The target is the DNA polymerase beta domain protein region from Sphingobium cloacae.

Target sequence: MDPIMTFEDAVPAAWRFRIREWAAHQPRVAAVYVFGSRAKLKHHPDSDIDLAVMMDGSSVGEQGANWMFRHDDALSSDELVLPVRVDMWPALESDEKVMPAVREHGRLLYERGASY

Starting nanobody, numbered sequentially along the chain: QVQLVESGGGSVQAGGSLRLSCAASGNGIRIALAGWFRQAPGKEREGVAALLGSDGSTYYADSVKGRFTVSLDNAKNTVYLQMNSLKPEDTALYYCAAGFEPSEGLTRSEAAKTYWGQGTQVTVSA

Backbone model:
């Protein structure tokens, strides 16, 4: 079988560009990681992409509040559109479901201030 | 099929107290993150308080610190906002919002959504 075993196959450069552009226009987003099947190279071509989004904040509570407060104008706008479904999760250190996966196999896609 | 139902709003004189409730309905759900928002007429909606379900960490807007307390009853899947020392400036429509952990009854895509209540009015007269 033809394995999809490279990161480029899992998260193509065009998708990384779109994710970075979306993140850069979010004033309180500090970083974005991919995790899940695409980060583990165990995806199908139609698999969702799972993104963990790290918000600004000096505490886990503040980061969580900034995630919730991102909805102040979110009535109709999901500005990140990719050819597969995008699932976004807050990257909170106290999280026992998402963060262990991110620590184990997550890949950094965006960090505010970095050059790409 | 998650629903959030707010209650506890009403009219009160300045200095009074109210307690808002936000009950999350659904089988096998667990609140990961909850928040309270408010919107006064002619103003943008603002975040008031937030709570992480995992460790109980809280956040408050500066305008309500020391007067408002957010809490969670996991057994009832209900988020509370205790509002003390109310001021006329606290008059607004208050909304609860919540995100949930993935579970047997809630897929990852469903858990990724933020759920909103319909709002409950709080009116504080001078």
């Amino acid at each position: 079988m033809d394995p999809i075993m490279t990161f480029e196959d899992a998260v193509p450069a065009a998708w990384r560009f779109r994710i970075r552009e979306w993140a850069a226009h979010q004033p309180r987003v500090a970083a974005v990681y991919v995790f899940g099947s695409r980060a583990k190279l165990k995806h199908h071509p139609d698999s969702d992409i799972d993104l963990a989004v790290m918000m600004d904040g000096s505490s886990v509570g503040e980061q969580g509040a900034n995630w919730m407060f991102r909805h102040d104008d979110a009535l109709s706008s999901d500005e990140l559109v990719l050819p597969v479904r995008v699932d976004m999760w807050p990257a909170l250190e106290s999280d026992e479901k998402v963060m262990p996966a991110v620590r184990e196999h997550g890949r950094l896609l965006y960090e505010r201030g970095a050059s790409y | 099929q998650v629903q959030l139902v707010e209650s506890g709003g009403g009219s009160v004189q300045a200095g009074g107290s109210l307690r808002l409730s936000c009950a999350a309905s659904g089988n096998g759900i667990r609140i990961a993150l909850a928040g309270w928002f408010r919107q006064a007429p002619g103003k943008e909606r603002e975040g008031v308080a937030a709570l992480l379900g995992s460790d109980g960490s809280t956040y408050y807007a500066d305008s309500v610190k020391g007067r408002f307390t957010v809490s969670l009853d996991n057994a009832k899947n209900t988020v509370y906002l205790q509002m003390n020392s109310l001021k006329p400036e606290d008059t607004a429509l208050y909304y609860c919002a919540a995100g949930f952990e993935p579970s047997e009854g809630l897929t990852r895509s469903e858990a990724a959504k933020t759920y909103w209540g319909q709002g409950t009015q709080v009116t504080v007269s001078a």

All structures and binding outcomes described here come from computation, not measurement.

## Step 1: L33Y

L33Y is predicted to be severely damaging. In the starting design, L33 of the binder's CDR1 lies against target G64, W67 and M68. With tyrosine there, the complex cannot be modelled reliably, possibly because the long, rigid ring overfills a site that accommodates leucine.

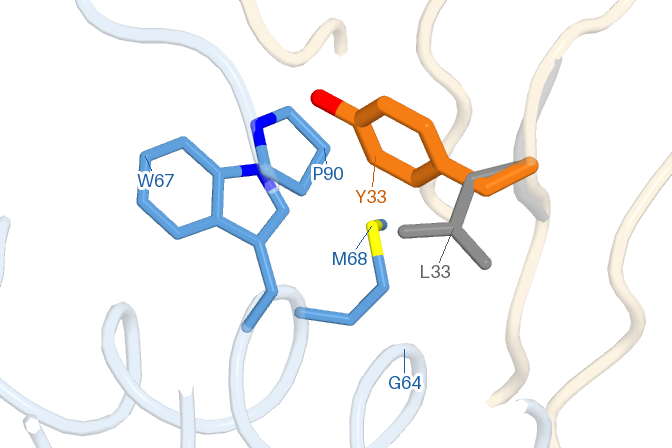
L33Y is superimposed on the earlier pose near target G64, W67 and M68, with the old side chain gray, the new one orange and target residues blue. Throughout, dashed lines are the polar contacts of just the one model drawn; the description keeps to bonds found in a majority of the models.

## Step 2: Y59E+R108M+S109Y

With Y59E+R108M+S109Y, computed binding goes down. Originally Y59 covers target A65 and F69, R108 forms a salt bridge with target D50, and S109 hydrogen-bonds to target R85 and D87. The variant has no dependable pose. Both a charge placed beside nonpolar residues and the removal of an ion pair could contribute.

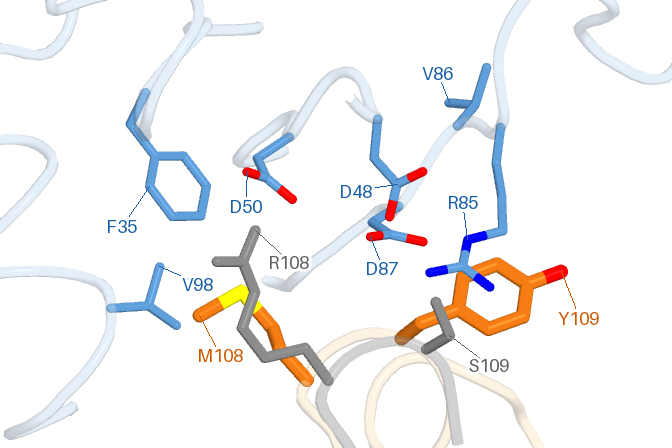
R108M and S109Y are shown near target D48, D50, R85 and D87.

## Step 3: Y59T+A97I+S109T

Y59T+A97I+S109T is strongly disfavored by the calculation, and its placement is uncertain. Threonine offers less surface to target A65 and F69 than Y59 does. The other mutations add branching at A97, which grazes target M68, and at the hydrogen-bonding S109, so crowding is also possible.

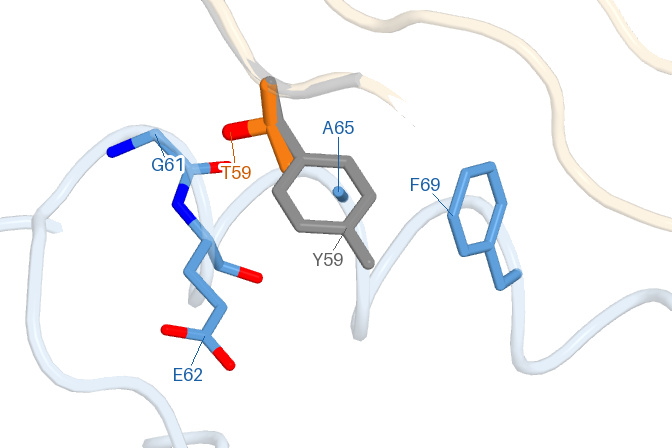
Y59T is overlaid on the earlier pose beside target A65 and F69.

## Step 4: G35Y+D55N+Y59R

G35Y+D55N+Y59R is predicted to be highly deleterious. Binder G35 and D55 only brush target M68 and S94, respectively, and no clear binding mode emerges after mutation. A light contact need not mean spare room: a ring replacing glycine may obstruct the approach to M68, although Y59 is lost as well.

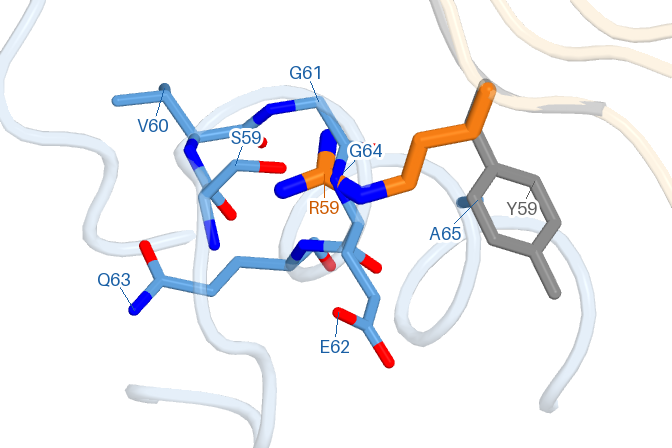
Y59R is placed on the earlier pose beside target G61, E62 and A65.

## Step 5: L33I+G99D+L106W

For L33I+G99D+L106W, computed binding goes up. I33 keeps leucine's contacts with target W67 and M68, though not G64. Where G99 had no stable contact, D99 hydrogen-bonds to target W67, whose indole NH is a natural donor for a carboxylate. Binder F37 also reaches target H71, while W106, like L106, has no lasting partner.

The new hydrogen bond is a plausible source of the gain, but it is not tested alone. All three mutations enter the running best.

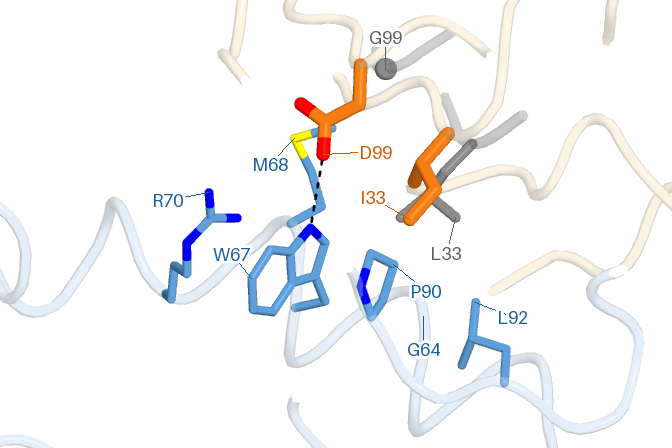
L33I and G99D are shown with target W67, M68 and R70.

## Step 6: I33L+D99P+E110D

I33L+D99P+E110D sharply lowers computed binding, leaving no trustworthy pose. Proline cannot reproduce D99's hydrogen bond to target W67, and it constrains the CDR3 backbone. This seems the likeliest cause, since leucine at 33 worked in the starting model and binder E110 has no persistent target contact.

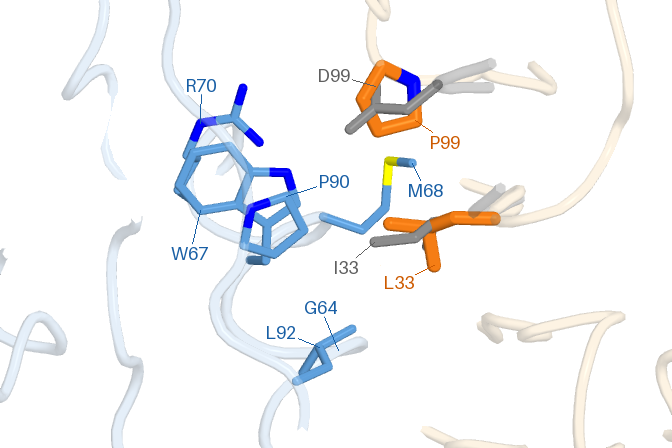
I33L and D99P are superimposed on the earlier pose near target W67 and M68.

## Step 7: A32R

A32R is predicted to be neutral. Alanine makes no regular contact, whereas arginine extends from CDR1 to target W89 and P90. Burying this extra surface may only just repay the cost of ordering a flexible side chain. The running best keeps A32.

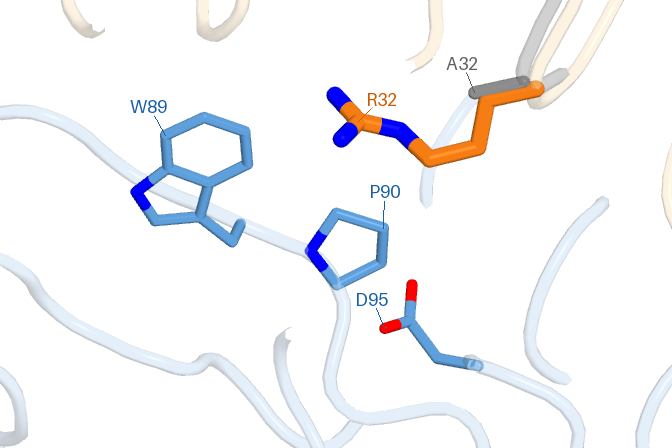
A32R is shown beside target W89, P90 and D95.

## Step 8: G35I+S54D+T114Y

The calculation heavily disfavors G35I+S54D+T114Y and cannot settle on a pose. In the running best, T114 both rests against and hydrogen-bonds to target H71, a geometry that tyrosine's distant hydroxyl is unlikely to preserve. The variant also adds bulk near target M68 and charge near target S94, so the cause remains open.

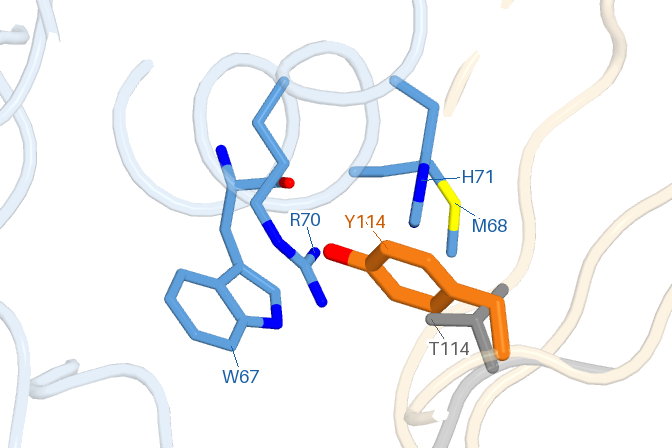
T114Y is overlaid on the earlier pose near target R70 and H71.

## Step 9: L52I

L52I is predicted to be advantageous. In the running best, L52 of CDR2 contacts only target V60, while isoleucine also meets G64 and L92. Nearby, binder I33 reaches target L92 and binder S54 hydrogen-bonds to the backbone of target S94.

This single mutation changes shape without changing size or polarity, which suggests that branching closer to the backbone fits this nonpolar patch better. I52 is carried forward.

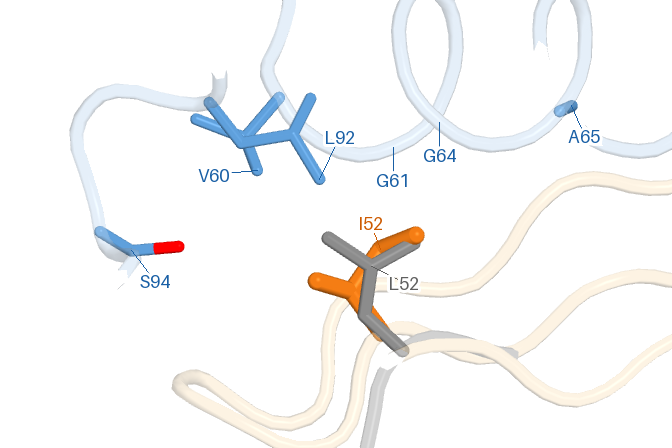
L52I is shown among target V60, G64 and L92.

## Step 10: T107K+R108K+A111Y

T107K+R108K+A111Y is favored by the calculation. R108 paired only with target D50, but K108 forms salt bridges with D48, D50 and D87 and lies along D87 and W89. Lysine's compact charged tip may sit more readily among these carboxylates. Y111 retains alanine's contact with target W89, now with an aromatic ring, and position 107 still has no steady partner.

Binder E44 and R45 gain contacts around target D73, while Y59 loses target F69 and S109 loses its hydrogen bond to target R85. The benefit belongs to the set, which becomes the running best.

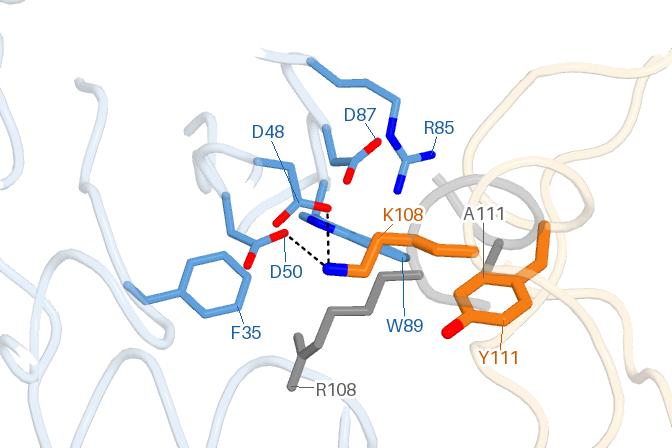
R108K and A111Y are shown with target D48, D50, D87 and W89.

## Step 11: S57G+T58I+Y59W

With S57G+T58I+Y59W, computed binding falls steeply. W59 preserves tyrosine's contacts with target G61, E62 and A65 and adds F69. However, G57 gives up serine's packing on target V60, and I58, like threonine, only skims target G61. Framework contacts with target H71, D73 and A74 disappear, so the larger ring may come with a less favorable fit elsewhere.

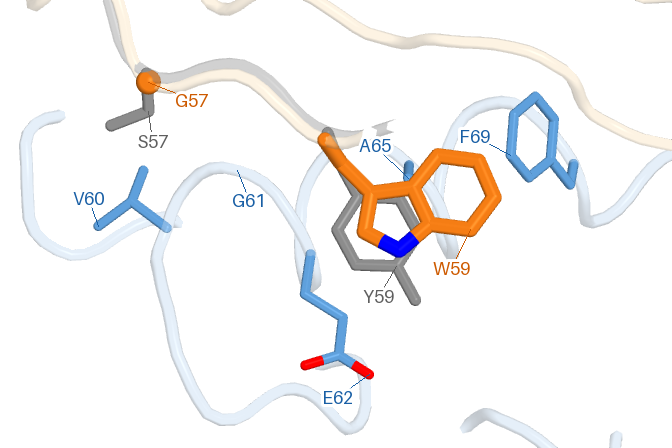
Y59W and S57G are shown beside target V60, G61, E62, A65 and F69.

## Step 12: S54G+E101D+A112P

S54G+E101D+A112P is predicted to be deleterious. Glycine removes S54's hydrogen bonds to target S94. E101 lay against target K97, whereas the shorter D101 sits near target D95, where like charges probably repel. P112 keeps alanine's contacts with target D87 and W89 and adds M88, making the first two mutations the more evident liabilities.

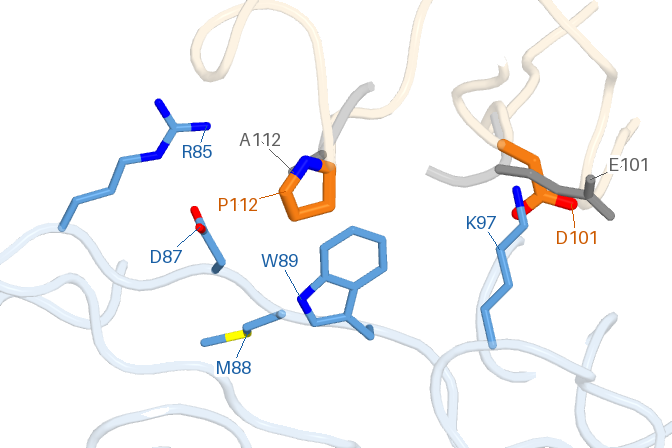
A112P and E101D are shown near target D87, M88, W89 and K97.

## Step 13: G35R+S54R+Y59T

G35R+S54R+Y59T is predicted to be very damaging, and the model gives no credible placement. The mutations put a long, charged side chain near target M68, replace the serine bonded to target S94, and remove the ring covering target G61, E62 and A65. Any of these could be responsible.

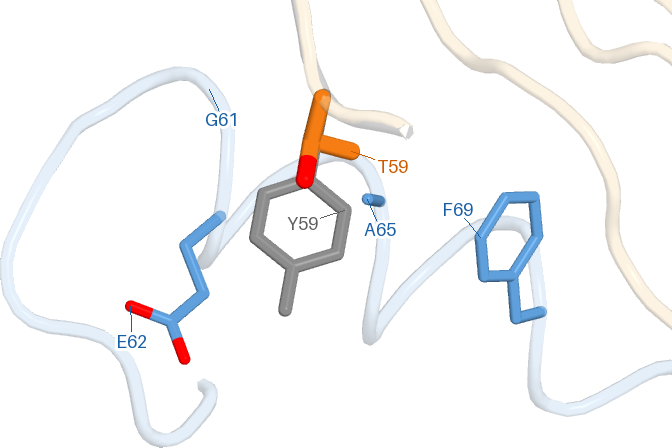
Y59T is placed on the earlier pose beside target G61, E62 and A65.

## Step 14: S54R+K107T+A112P

S54R+K107T+A112P produces a large drop in computed binding. R54 trades serine's hydrogen bonds to target S94 for a salt bridge with target E96. P112 retains the contacts with target D87 and W89, and T107 remains unengaged, but binder R45 loses its backbone hydrogen bonds to target D73. The new ion pair apparently cannot offset these losses.

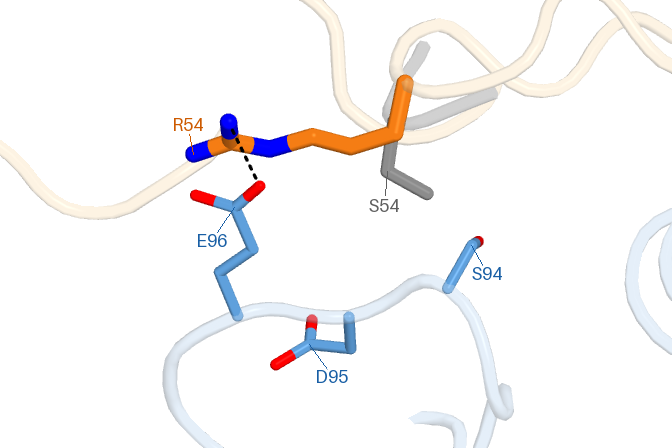
S54R is shown near target S94, D95 and E96.

## Step 15: G35N+I52L+Y111E

G35N+I52L+Y111E is strongly disfavored by the calculation, with no well-defined pose. It undoes the beneficial isoleucine beside target V60 and G64 and again enlarges binder G35. It also replaces the ring against target W89 with a carboxylate, which probably suits that aromatic surface poorly.

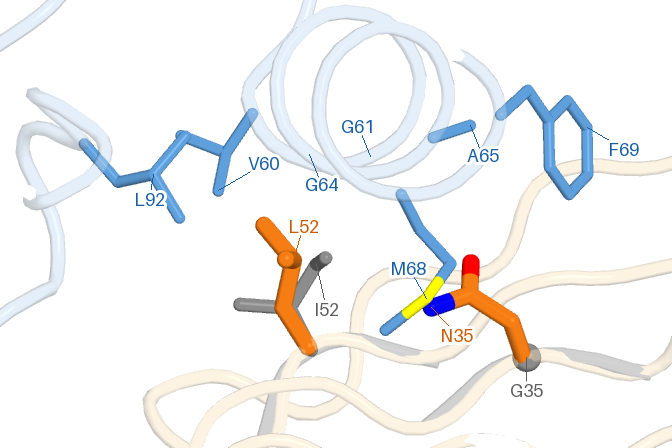
I52L and G35N are overlaid on the earlier pose near target V60, G64 and M68.

## Step 16: E101D+Y111R+T114D

For E101D+Y111R+T114D, computed binding goes down markedly. D101 again leaves target K97 and approaches the like-charged D95. R111 abandons tyrosine's contact with target W89 and merely grazes R70, while D114 loses threonine's hold on target H71. Each mutation thus removes a CDR3 interaction, and the losses may add up.

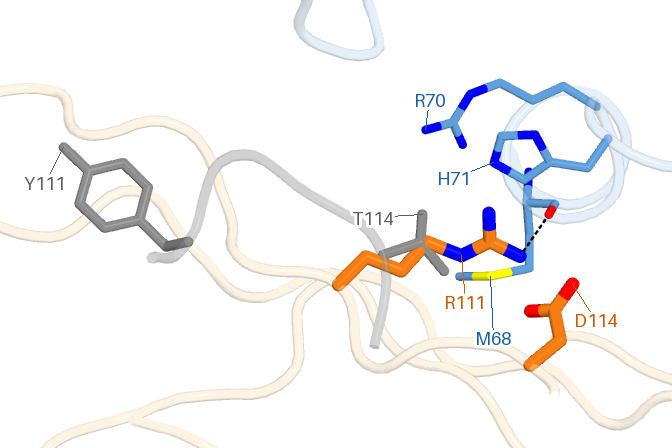
Y111R and T114D are shown near target R70 and H71, with the old binder superimposed on the new pose.

## Step 17: I33V+P102E+A112R

I33V+P102E+A112R is predicted to be damaging. I33 spans target W67, M68, P90 and L92, but the smaller valine reaches only M68. E102 exchanges proline's packing on target W89, K97 and V98 for a backbone hydrogen bond to K97. R112 keeps alanine's contacts and pairs with target D87, yet also approaches the positive R85. Reduced packing at 33 and mixed electrostatics at 112 are plausible causes.

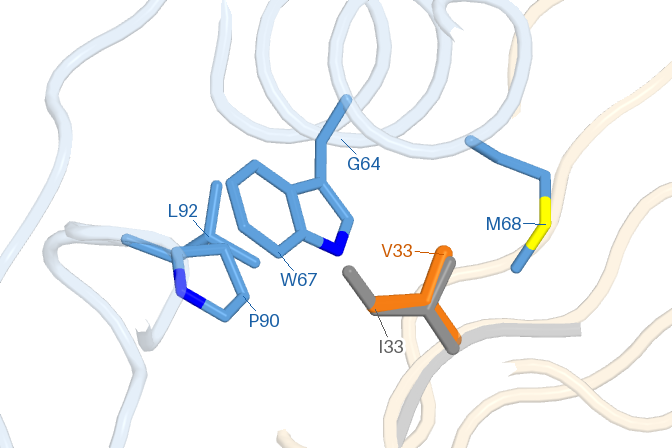
I33V is shown among target W67, M68, P90 and L92.

## Step 18: A50S+P102D+T114S

A50S+P102D+T114S is predicted to be tolerated, with essentially no change. Binder S50 contacts target A65 and F69 as alanine did, and S114 preserves threonine's packing and hydrogen bond with target H71. D102 loses proline's contacts, so these appear dispensable here, perhaps compensated by a new salt bridge between binder R45 and target D72. The running best is retained.

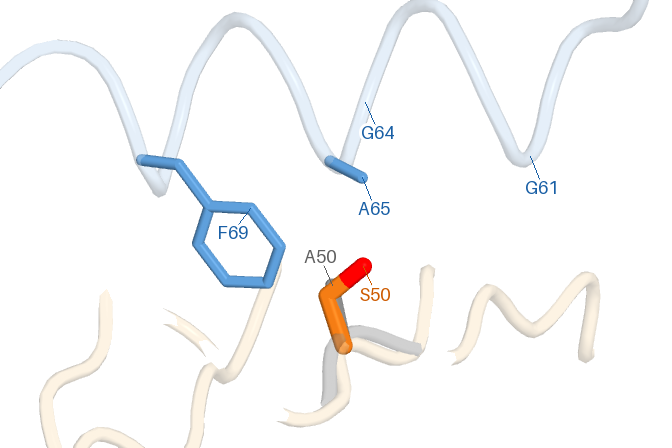
A50S is shown beside target A65 and F69.

## The resulting design

The best design overall comes from step 10 and carries L33I+L52I+G99D+L106W+T107K+R108K+A111Y. Its predicted binding is far better than that of the starting nanobody, and its interface is modelled with confidence.

Final sequence: QVQLVESGGGSVQAGGSLRLSCAASGNGIRIAIAGWFRQAPGKEREGVAALIGSDGSTYYADSVKGRFTVSLDNAKNTVYLQMNSLKPEDTALYYCAADFEPSEGWKKSEYAKTYWGQGTQVTVSA

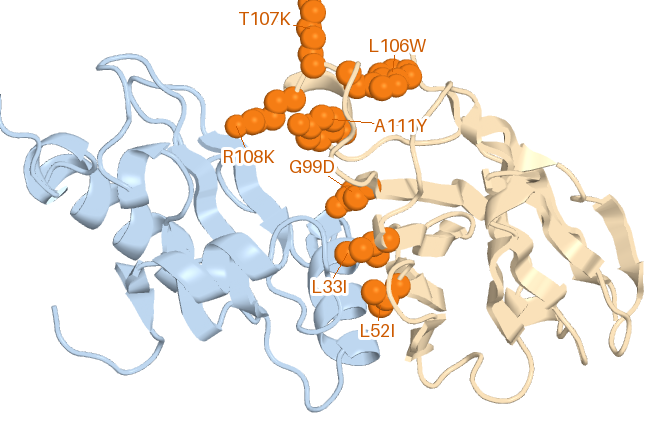
The final complex is shown with the target pale blue, the binder pale orange and the side chains that differ from the start as orange spheres.

## What the target wants

The predictions favor closely fitted nonpolar side chains against the target's helical face: binder I33 on W67 and M68, I52 on V60 and G64, F37 on M68 and F69, and Y59 across G61, E62 and A65. Only the preferences for isoleucine over leucine at 52 and against tyrosine at 33 are established by single mutations.

Around this core, the favored binder has lysine at 108 facing target D48, D50 and D87, aspartate at 99 bonded to target W67, and tyrosine at 111 and alanine at 112 against target W89. Small hydroxyl side chains suit position 54, beside target S94, and position 114, beside target H71. Framework R45 anchors the binder at target H71 and D73.

The calculations argue against aspartate at 101 near target D95, charged residues at 111, and replacing binder G35, S54 or Y59, although these were tested only in combinations. Extra contacts alone do not raise predicted binding, especially when existing hydrogen bonds or packing are given up to make them.